Nanobody variants against a bacterial DUF5872 domain-containing protein

A surface rich in lysine and arginine poses an awkward chemical problem. These side chains are long, flexible and well solvated, and a binder meets both their charged tips and their hydrocarbon stems, along with whatever backbone and nonpolar residues lie between them. The target here, a bacterial DUF5872 domain-containing protein, presented such a surface across strands, helices and loops.

Target sequence: MPSKKSFKRSKRSSKGKKSRGLKKTQGRLKLSKITRSPIKGKKLRAHFSDGTHTDFGAAGMSDYTKHKDSDRMKRYLSRHRKRENWKSPKTPGALSRWVLWNKPSLRDSIRDYKKRFNL

Starting binder, a 123-residue nanobody: ELQLVESGGGLVQAGGSLTVSCAASGFTFSIYDMGWSRQAPGKERELVAAILSGGGTNYADTVKGRFTISRDNAKNTLYLQMNSLKPEDTAMYYCAAGREDYDADGSPIFDYWGQGTQVTVSG

The predicted pose of the binder on its target:
Amino acid sequence: MPSKKSFKRSKRSSKGKKSRGLKKTQGRLKLSKITRSPIKGKKLRAHFSDGTHTDFGAAGMSDYTKHKDSDRMKRYLSRHRKRENWKSPKTPGALSRWVLWNKPSLRDSIRDYKKRFNL
Amino acid sequence: ELQLVESGGGLVQAGGSLTVSCAASGFTFSIYDMGWSRQAPGKERELVAAILSGGGTNYADTVKGRFTISRDNAKNTLYLQMNSLKPEDTAMYYCAAGREDYDADGSPIFDYWGQGTQVTVSG
């Protein structure tokens, strides 16, 4: 047996295996970080564990975490509720709603966003 | 070029108060998130307080109610007022600055750091 064959096949790893490397369960998306958006006109970029990202928030405009004015928040929610899908966590509307127009603290809003969508 | 210079550290008795300051230069102070972190010997650096460019503040649970972070954008200066000091607050205190970068828990990530000022609480 040992004299059998060499496992020095030059192509072994390059093959790709395909990924078999047993990936951990892929079913649960996570929020990895939130950074400044590189897109003109956008405020922030949410990064997700599957390598995707979403830009959200209007650059140069205030938000509830900055002004903390509940009447402005009510007006924001009223304008946006009919146009946006706040149940889909990766959409710009949901991110704006739950991260920028949710709680007066940005950190608390991010934590609530994650809890709401199990991220 | 961005510079952060802390001052105001020193020796203080437990129960006392101290204000540390950070003079910033080389950048548009008002658009940066700022913070104070501390590191005691043999321990990891920990965030103490942050104040975002929009004015929102965050505090570590261990200092909440005793420490107050503030900023003066006209003077490009960051402050930390520390009251009811405890020996456990003994550490090197670092001023830090960053721009709208946050980790997965919503805590700011800072890119620039000062040299630190020592705060020692005795008794």
């Amino acid at each position: 047996m040992p004299s059998k064959k060499s496992f020095k096949r030059s192509k072994r790893s390059s093959k790709g295996k395909k990924s078999r490397g047993l990936k951990k369960t892929q079913g649960r998306l996570k929020l990895s970080k939130i950074t400044r958006s590189p897109i003109k006109g956008k405020k922030l970029r949410a990064h997700f564990s599957d390598g995707t990202h979403t830009d959200f928030g209007a650059a140069g405009m205030s938000d509830y975490t900055k002004h903390k004015d509940s009447d402005r928040m009510k007006r924001y929610l009223s304008r946006h509720r009919k146009r946006e899908n706040w149940k889909s966590p990766k959409t710009p509307g949901a991110l704006s709603r739950w991260v920028l127009w949710n709680k007066p603290s940005l950190r608390d809003s991010i934590r609530d966003y994650k809890k709401r969508f199990n991220l | 070029e961005l510079q952060l210079v802390e001052s105001g550290g020193g020796l203080v008795q437990a129960g006392g108060s101290l204000t540390v300051s950070c003079a910033a230069s080389g950048f548009t102070f008002s658009i940066y998130d700022m913070g104070w972190s501390r590191q005691a010997p043999g321990k990891e650096r920990e965030l103490v307080a942050a104040i975002l460019s929009g004015g929102g503040t965050n505090y570590a649970d261990t200092v909440k109610g005793r420490f107050t972070i503030s900023r003066d954008n006209a003077k490009n200066t960051l402050y930390l007022q520390m009251n009811s000091l405890k020996p456990e607050d003994t550490a090197m205190y670092y001023c830090a600055a960053g721009r709208e970068d946050y980790d997965a828990d919503g805590s700011p990530i800072f890119d620039y750091w000062g040299q630190g000022t020592q705060v020692t609480v005795s008794g």

Every structure was computed, and every effect reflects a model's assessment of the predicted interface, so nothing here was measured. Residues are numbered sequentially along each chain, without an antibody numbering scheme. Each round made replacements in the best binder so far, the incumbent, and was compared with it.

In the starting model, the binder's CDR3 lay along a target strand, with Glu100 and Tyr102 pairing backbone to backbone with target Arg36 and Ile34, respectively. Binder Ala104 and Asp105 reached the helix carrying target Arg111 and Lys114, and CDR2 rested on target Leu106.

Round 1 concerned p.Gly56Tyr in CDR2. It hurt predicted binding. Binder Gly56 had only grazed target Lys68, and with tyrosine there the complex could not be modelled reliably. The loop may have lacked room for a ring, although there were no new contacts to confirm this.

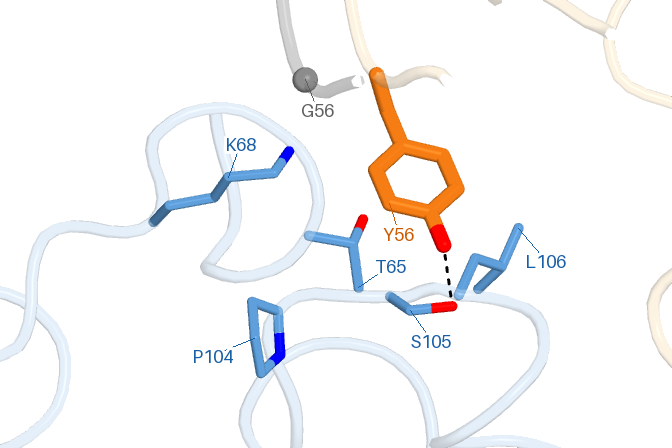
Close-up of p.Gly56Tyr, with the old residue in gray, the new side chain in orange and target residues, including Lys68, Ser105 and Leu106, in blue. Throughout, dashed lines are the polar contacts of just the one model drawn; the text counts only contacts that most of the models share.

According to the prediction in round 2, p.Glu100Trp in CDR3 made the binder worse at holding the target. Besides its backbone pairing, Glu100 had lain against target Arg36 and Leu44. The variant had no dependable placement, possibly because the bulky indole fitted poorly beside the strand. The starting design remained the incumbent.

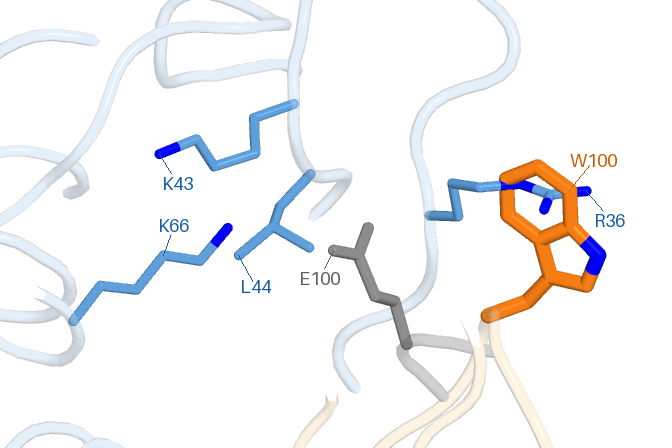
The p.Glu100Trp variant laid onto the earlier pose, near target Arg36, Lys43, Leu44 and Lys66.

Introduced into the incumbent in round 3, p.Leu52Tyr in CDR2 produced a large gain in predicted binding and was carried forward. Leucine had contacted target Leu106, whereas tyrosine lay against both Leu106 and Arg107. An aromatic ring suits such a pair, offering a broad face to a leucine and an arginine alike.

The pose also shifted. Binder Ser53 and the Gly54 backbone gained hydrogen bonds to target Lys66 and Lys68, respectively, binder Glu100 formed a salt bridge with target Arg36, and binder Asp101 eased away from target Thr35. The gain may therefore have come from this reseating as well as from the ring itself.

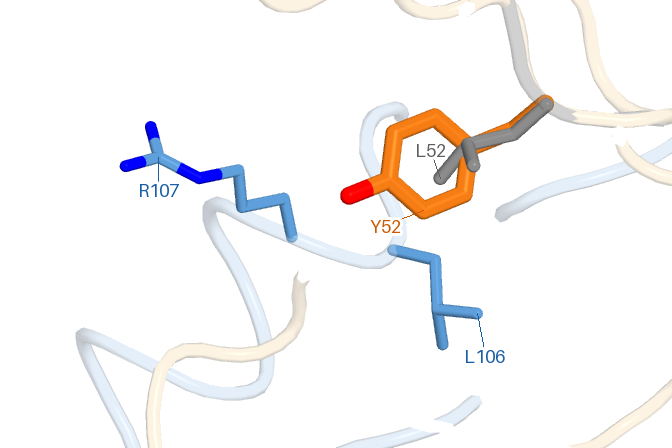
The p.Leu52Tyr replacement beside target Leu106 and Arg107, with the old binder laid onto the new pose.

Round 4 placed p.Ser53Gly in CDR2 and p.Asp105Leu in CDR3; predicted affinity decreased relative to the incumbent. Glycine gave up the hydrogen bond to target Lys66. Leucine exchanged a salt bridge with target Lys114 for glancing contact with Arg107, Arg111 and Lys114. Each removed a polar partner for a lysine, and either or both could have caused the loss.

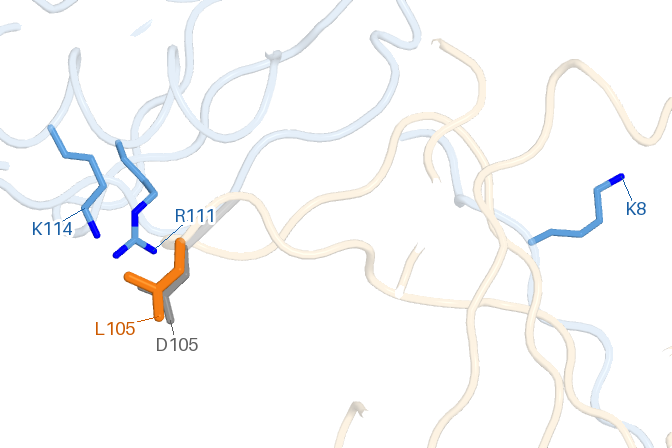
The p.Asp105Leu replacement with target Lys8, Arg111 and Lys114.

Round 5 turned to p.Arg99Asp in CDR3. It hurt predicted binding badly. Binder Arg99 had sat near target Arg36, so on charge alone an acid might have seemed the better neighbour, yet the variant yielded no trustworthy complex. The contacts did not explain this. Arginine may have helped to shape the binder's own loop.

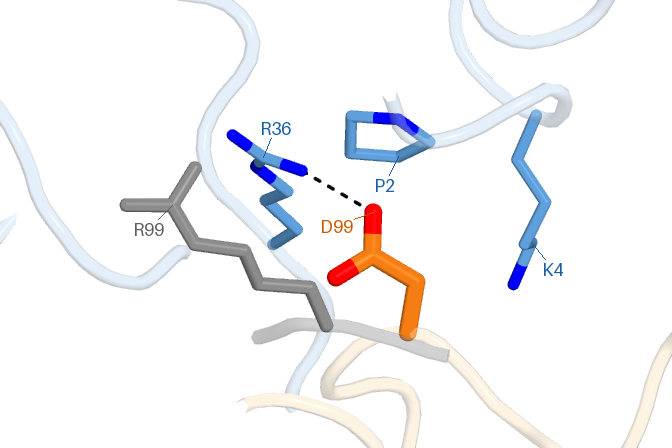
The p.Arg99Asp replacement with target Pro2, Lys4 and Arg36.

According to the prediction in round 6, p.Asp101Asn in CDR3 made the binder better at holding the target, and the variant became the incumbent. Both residues only brushed target Ile34 and Thr35, so local contacts did not account for the gain. Asparagine kept the size of aspartate while dropping its charge, and the accompanying shift in pose suggested an indirect effect.

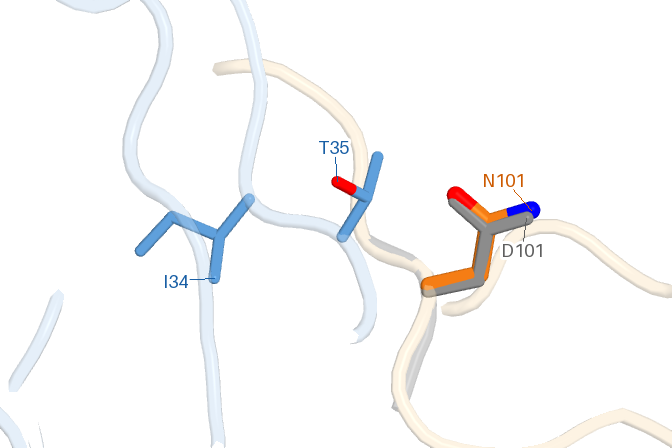
The p.Asp101Asn replacement beside target Ile34 and Thr35.

Introduced into the incumbent in round 7, p.Tyr52Met produced a loss in predicted binding. The CDR2 tyrosine had covered target Leu106 and Arg107, while methionine kept no consistent contact. Taken with the original leucine, this suggested that hydrophobicity alone was insufficient and that the rigid, flat side chain mattered.

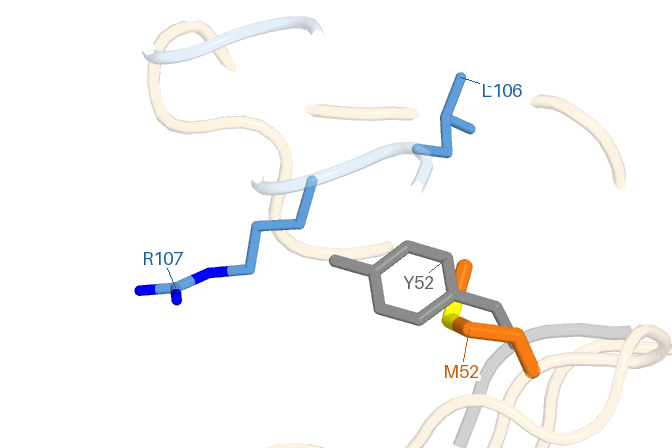
The p.Tyr52Met replacement beside target Leu106 and Arg107.

Round 8 combined p.Asn58Gln in CDR2 with p.Arg99Asp in CDR3; computed affinity fell far below that of the incumbent. Gln58 still lay against target Arg107 but lacked the hydrogen bond that asparagine had made, while the binder's Asp105 backbone gained one to that arginine. Where binder Arg99 had leaned on target Arg36, Asp99 formed a salt bridge. The two effects were not separated, but the result agreed with round 5, and an attractive charge pair did not ensure a better interface.

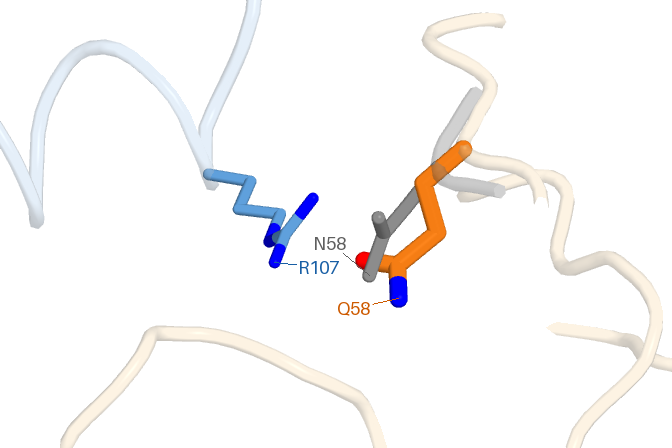
The p.Asn58Gln replacement beside target Arg107.

The subject of round 9 was p.Asn101Phe in CDR3. It severely hurt predicted binding. Asparagine had made only light contact with target Ile34 and Thr35, and phenylalanine left the binder without a reliable position. Lying between the binder residues that paired with the target strand, this position may have had little tolerance for a large nonpolar group.

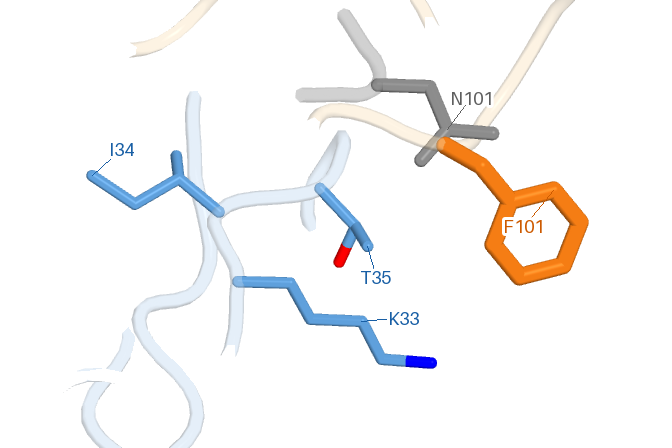
The p.Asn101Phe replacement with target Lys33, Ile34 and Thr35.

According to the prediction in round 10, p.Glu100Asp made the binder no better or worse at holding the target. The shorter acid preserved the backbone pairing and salt bridge with target Arg36, along with the packing against Arg36 and Leu44. One methylene group apparently mattered little, and the incumbent kept glutamate.

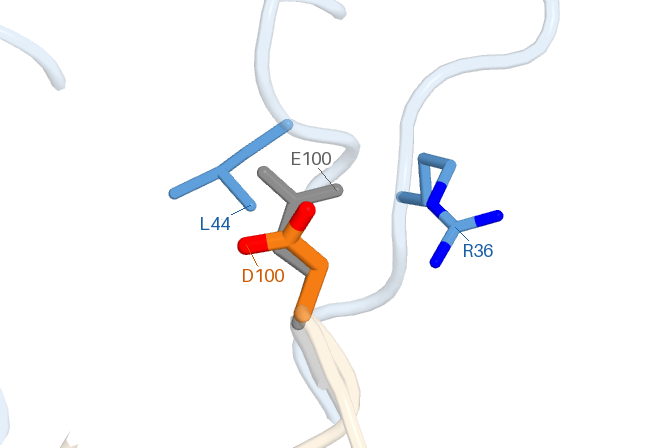
The p.Glu100Asp replacement beside target Arg36 and Leu44, with the old binder laid onto the new pose.

Introduced in round 11 into an incumbent now carrying Tyr52 and Asn101, p.Glu100Trp produced a large loss in predicted binding. This time a complex could be modelled. Tryptophan retained the backbone pairing and the contact with target Arg36 and Leu44, but could not form the salt bridge. This round alone could not distinguish the cost of lost charge from that of added bulk.

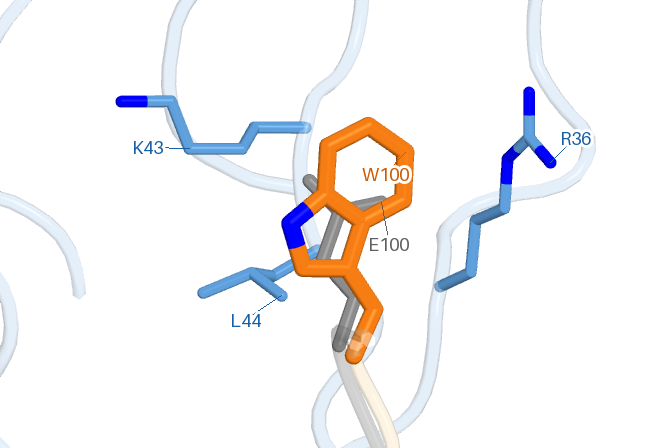
The p.Glu100Trp replacement with target Arg36, Lys43 and Leu44.

Round 12 put p.Tyr102Asn on the binder; modelled affinity dropped steeply relative to the incumbent. This CDR3 tyrosine had spanned target Ile34 on the strand and Leu106 on the helix, while its backbone bonded to Ile34. With asparagine, no credible complex emerged. A small polar side chain probably could not cover that nonpolar patch.

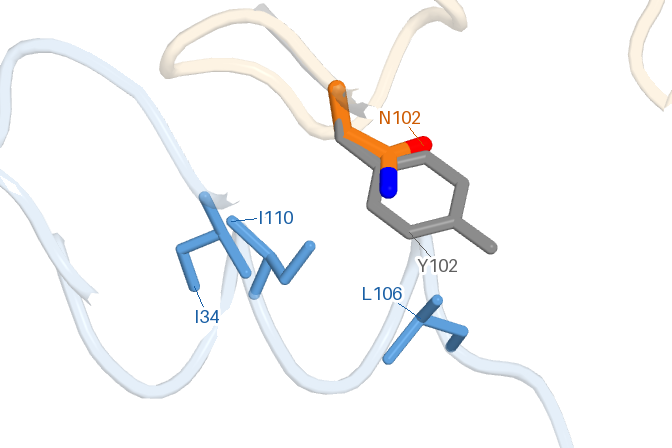
The p.Tyr102Asn replacement with target Ile34, Leu106 and Ile110.

Round 13 took up p.Arg99Lys together with p.Glu100Gly. The pair greatly hurt predicted binding. Lys99 scarcely reached target Arg36, and Gly100 lost the backbone pairing, salt bridge and close packing that glutamate had supplied. Binder Asn101 picked up contact with target Thr35 and a hydrogen bond to the Arg36 backbone, without making up the difference. Glycine plausibly loosened this stretch of CDR3, though lysine may have contributed to the loss too.

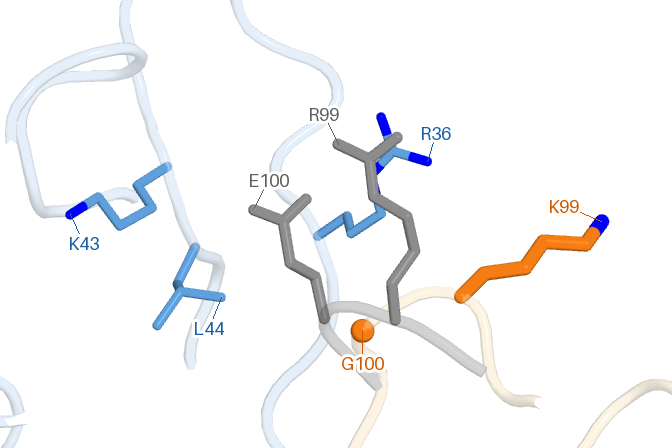
The p.Arg99Lys and p.Glu100Gly replacements with target Arg36, Lys43 and Leu44.

According to the prediction in round 14, p.Gly56Ser with p.Glu100Gln made the binder better at holding the target, and both were carried forward. In CDR2, Ser56 settled against target Ser105, where glycine had made no lasting contact. Gln100 gave up the salt bridge but kept the backbone pairing with target Arg36 and the packing against Arg36 and Leu44. Neither replacement could be credited alone. The salt bridge was evidently dispensable in this setting, however, which made bulk or shape the likelier trouble with tryptophan.

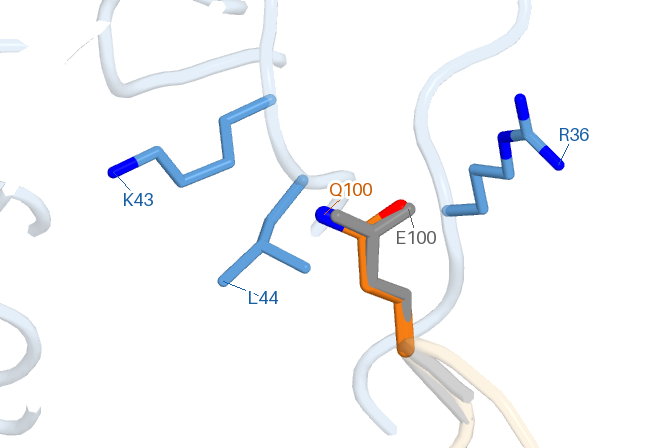
The p.Glu100Gln replacement with target Arg36, Lys43 and Leu44.

Introduced into the incumbent in round 15, p.Gly54Asp in CDR2 produced a large loss in predicted binding. Aspartate kept the backbone hydrogen bond to target Lys68 and added a bond to the backbone of target Leu106, while binder Tyr102 gained contact with target Ile110. Binder Tyr52, however, came off target Leu106. That lost packing, or strain in a loop suited to glycine, may have outweighed the additions.

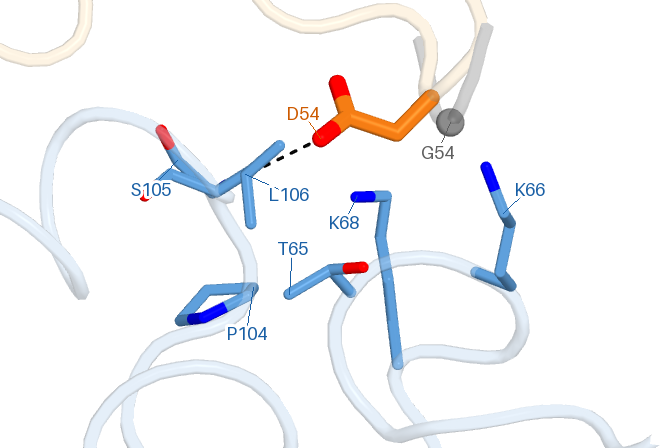
The p.Gly54Asp replacement among target residues including Lys66, Lys68 and Leu106.

The round 16 variant carried p.Gly106Arg in CDR3; predicted affinity decreased sharply relative to the incumbent. The binder's glycine had just skimmed target Arg107 and Ile110, and the arginine variant could not be placed with confidence. A long cation could have been both crowded and repelled beside this basic helix, and the loop may also have needed glycine's flexibility.

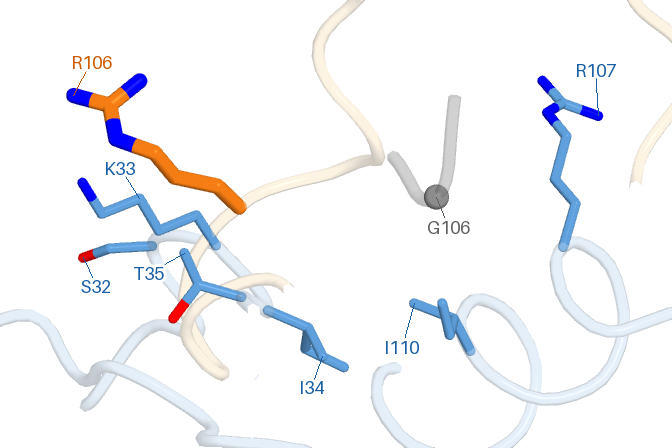
The p.Gly106Arg variant laid onto the earlier pose, with target Ser32 through Thr35, Arg107 and Ile110.

Round 17 dealt with p.Arg99Gly. It hurt predicted binding. Glycine removed the like-charge approach to target Arg36 and left only faint contact there. Binder Asn101 gained packing against target Thr35, but binder Gln100 and Ala104 lost theirs against target Leu44 and Ser32, respectively. These scattered changes fitted the idea that Arg99 helped to hold CDR3 in shape.

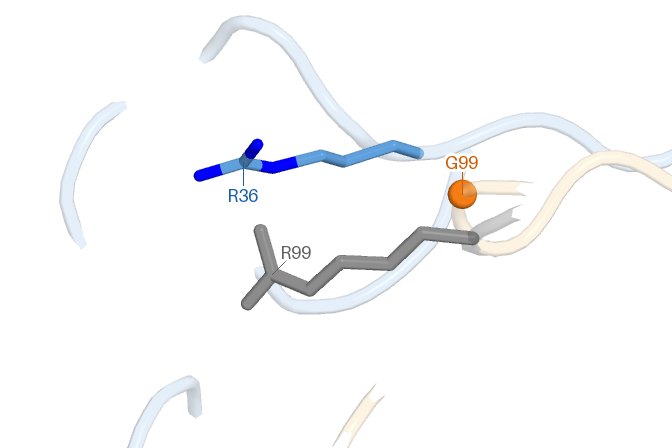
The p.Arg99Gly replacement beside target Arg36.

According to the prediction in round 18, p.Gln100Leu with p.Ser107Asn, both in CDR3, left the binder about as good at holding the target, and the incumbent stayed. Leucine maintained the backbone pairing and touched target Lys43 as well as Arg36 and Leu44. Binder Asn107 formed a hydrogen bond to target Arg107, which serine had hardly reached. The added contacts brought no net benefit, although opposing effects could have cancelled.

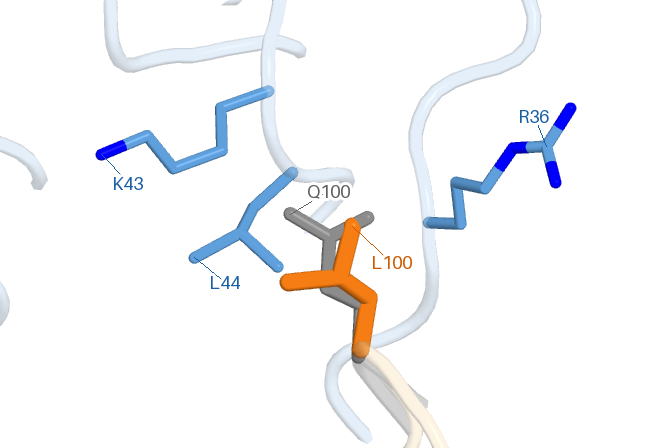
The p.Gln100Leu replacement with target Arg36, Lys43 and Leu44.

The best design overall was that of round 14, carrying p.Leu52Tyr, p.Gly56Ser, p.Glu100Gln and p.Asp101Asn. Its predicted binding was far better than that of the start, and its interface was modelled with confidence.

Final sequence: ELQLVESGGGLVQAGGSLTVSCAASGFTFSIYDMGWSRQAPGKERELVAAIYSGGSTNYADTVKGRFTISRDNAKNTLYLQMNSLKPEDTAMYYCAAGRQNYDADGSPIFDYWGQGTQVTVSG

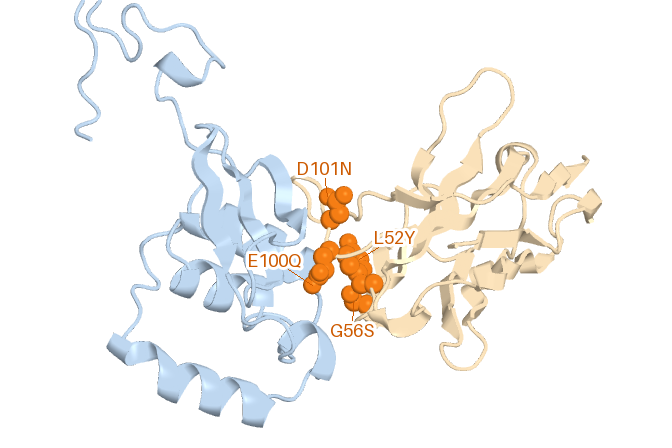
The whole final complex, with the target in pale blue, the binder in pale orange and the side chains that differ from the start as orange spheres.

For this target, the predictions favored aromatic packing and backbone pairing over simple charge matching. Binder Tyr52 covered target Leu106 and Arg107, and binder Tyr102 covered target Ile34 and Leu106. The CDR3 backbone at positions 100, 102 and 104 paired with target Arg36, Ile34 and Ser32. Binder position 100 suited a medium-sized side chain, charged or not, lying against target Arg36 and Leu44. Position 101 did best with asparagine, and position 99 with arginine despite the like charge nearby. The favored CDR2 had small polar residues, with Ser53, Ser56 and Asn58 meeting target Lys66, Ser105 and Arg107, and kept Gly54 beside target Lys68.

The predictions disfavored large aromatics at binder positions 56, 100 and 101, nonaromatic substitutes for either tyrosine, aspartate or glycine at 99, aspartate at 54 and arginine at 106. Losing Ser53 and Asp105 together was also unfavorable, as was glycine at 100 combined with lysine at 99. Although the target was strongly basic, no added acid improved predicted binding, and the best design carried two fewer acidic residues than the start.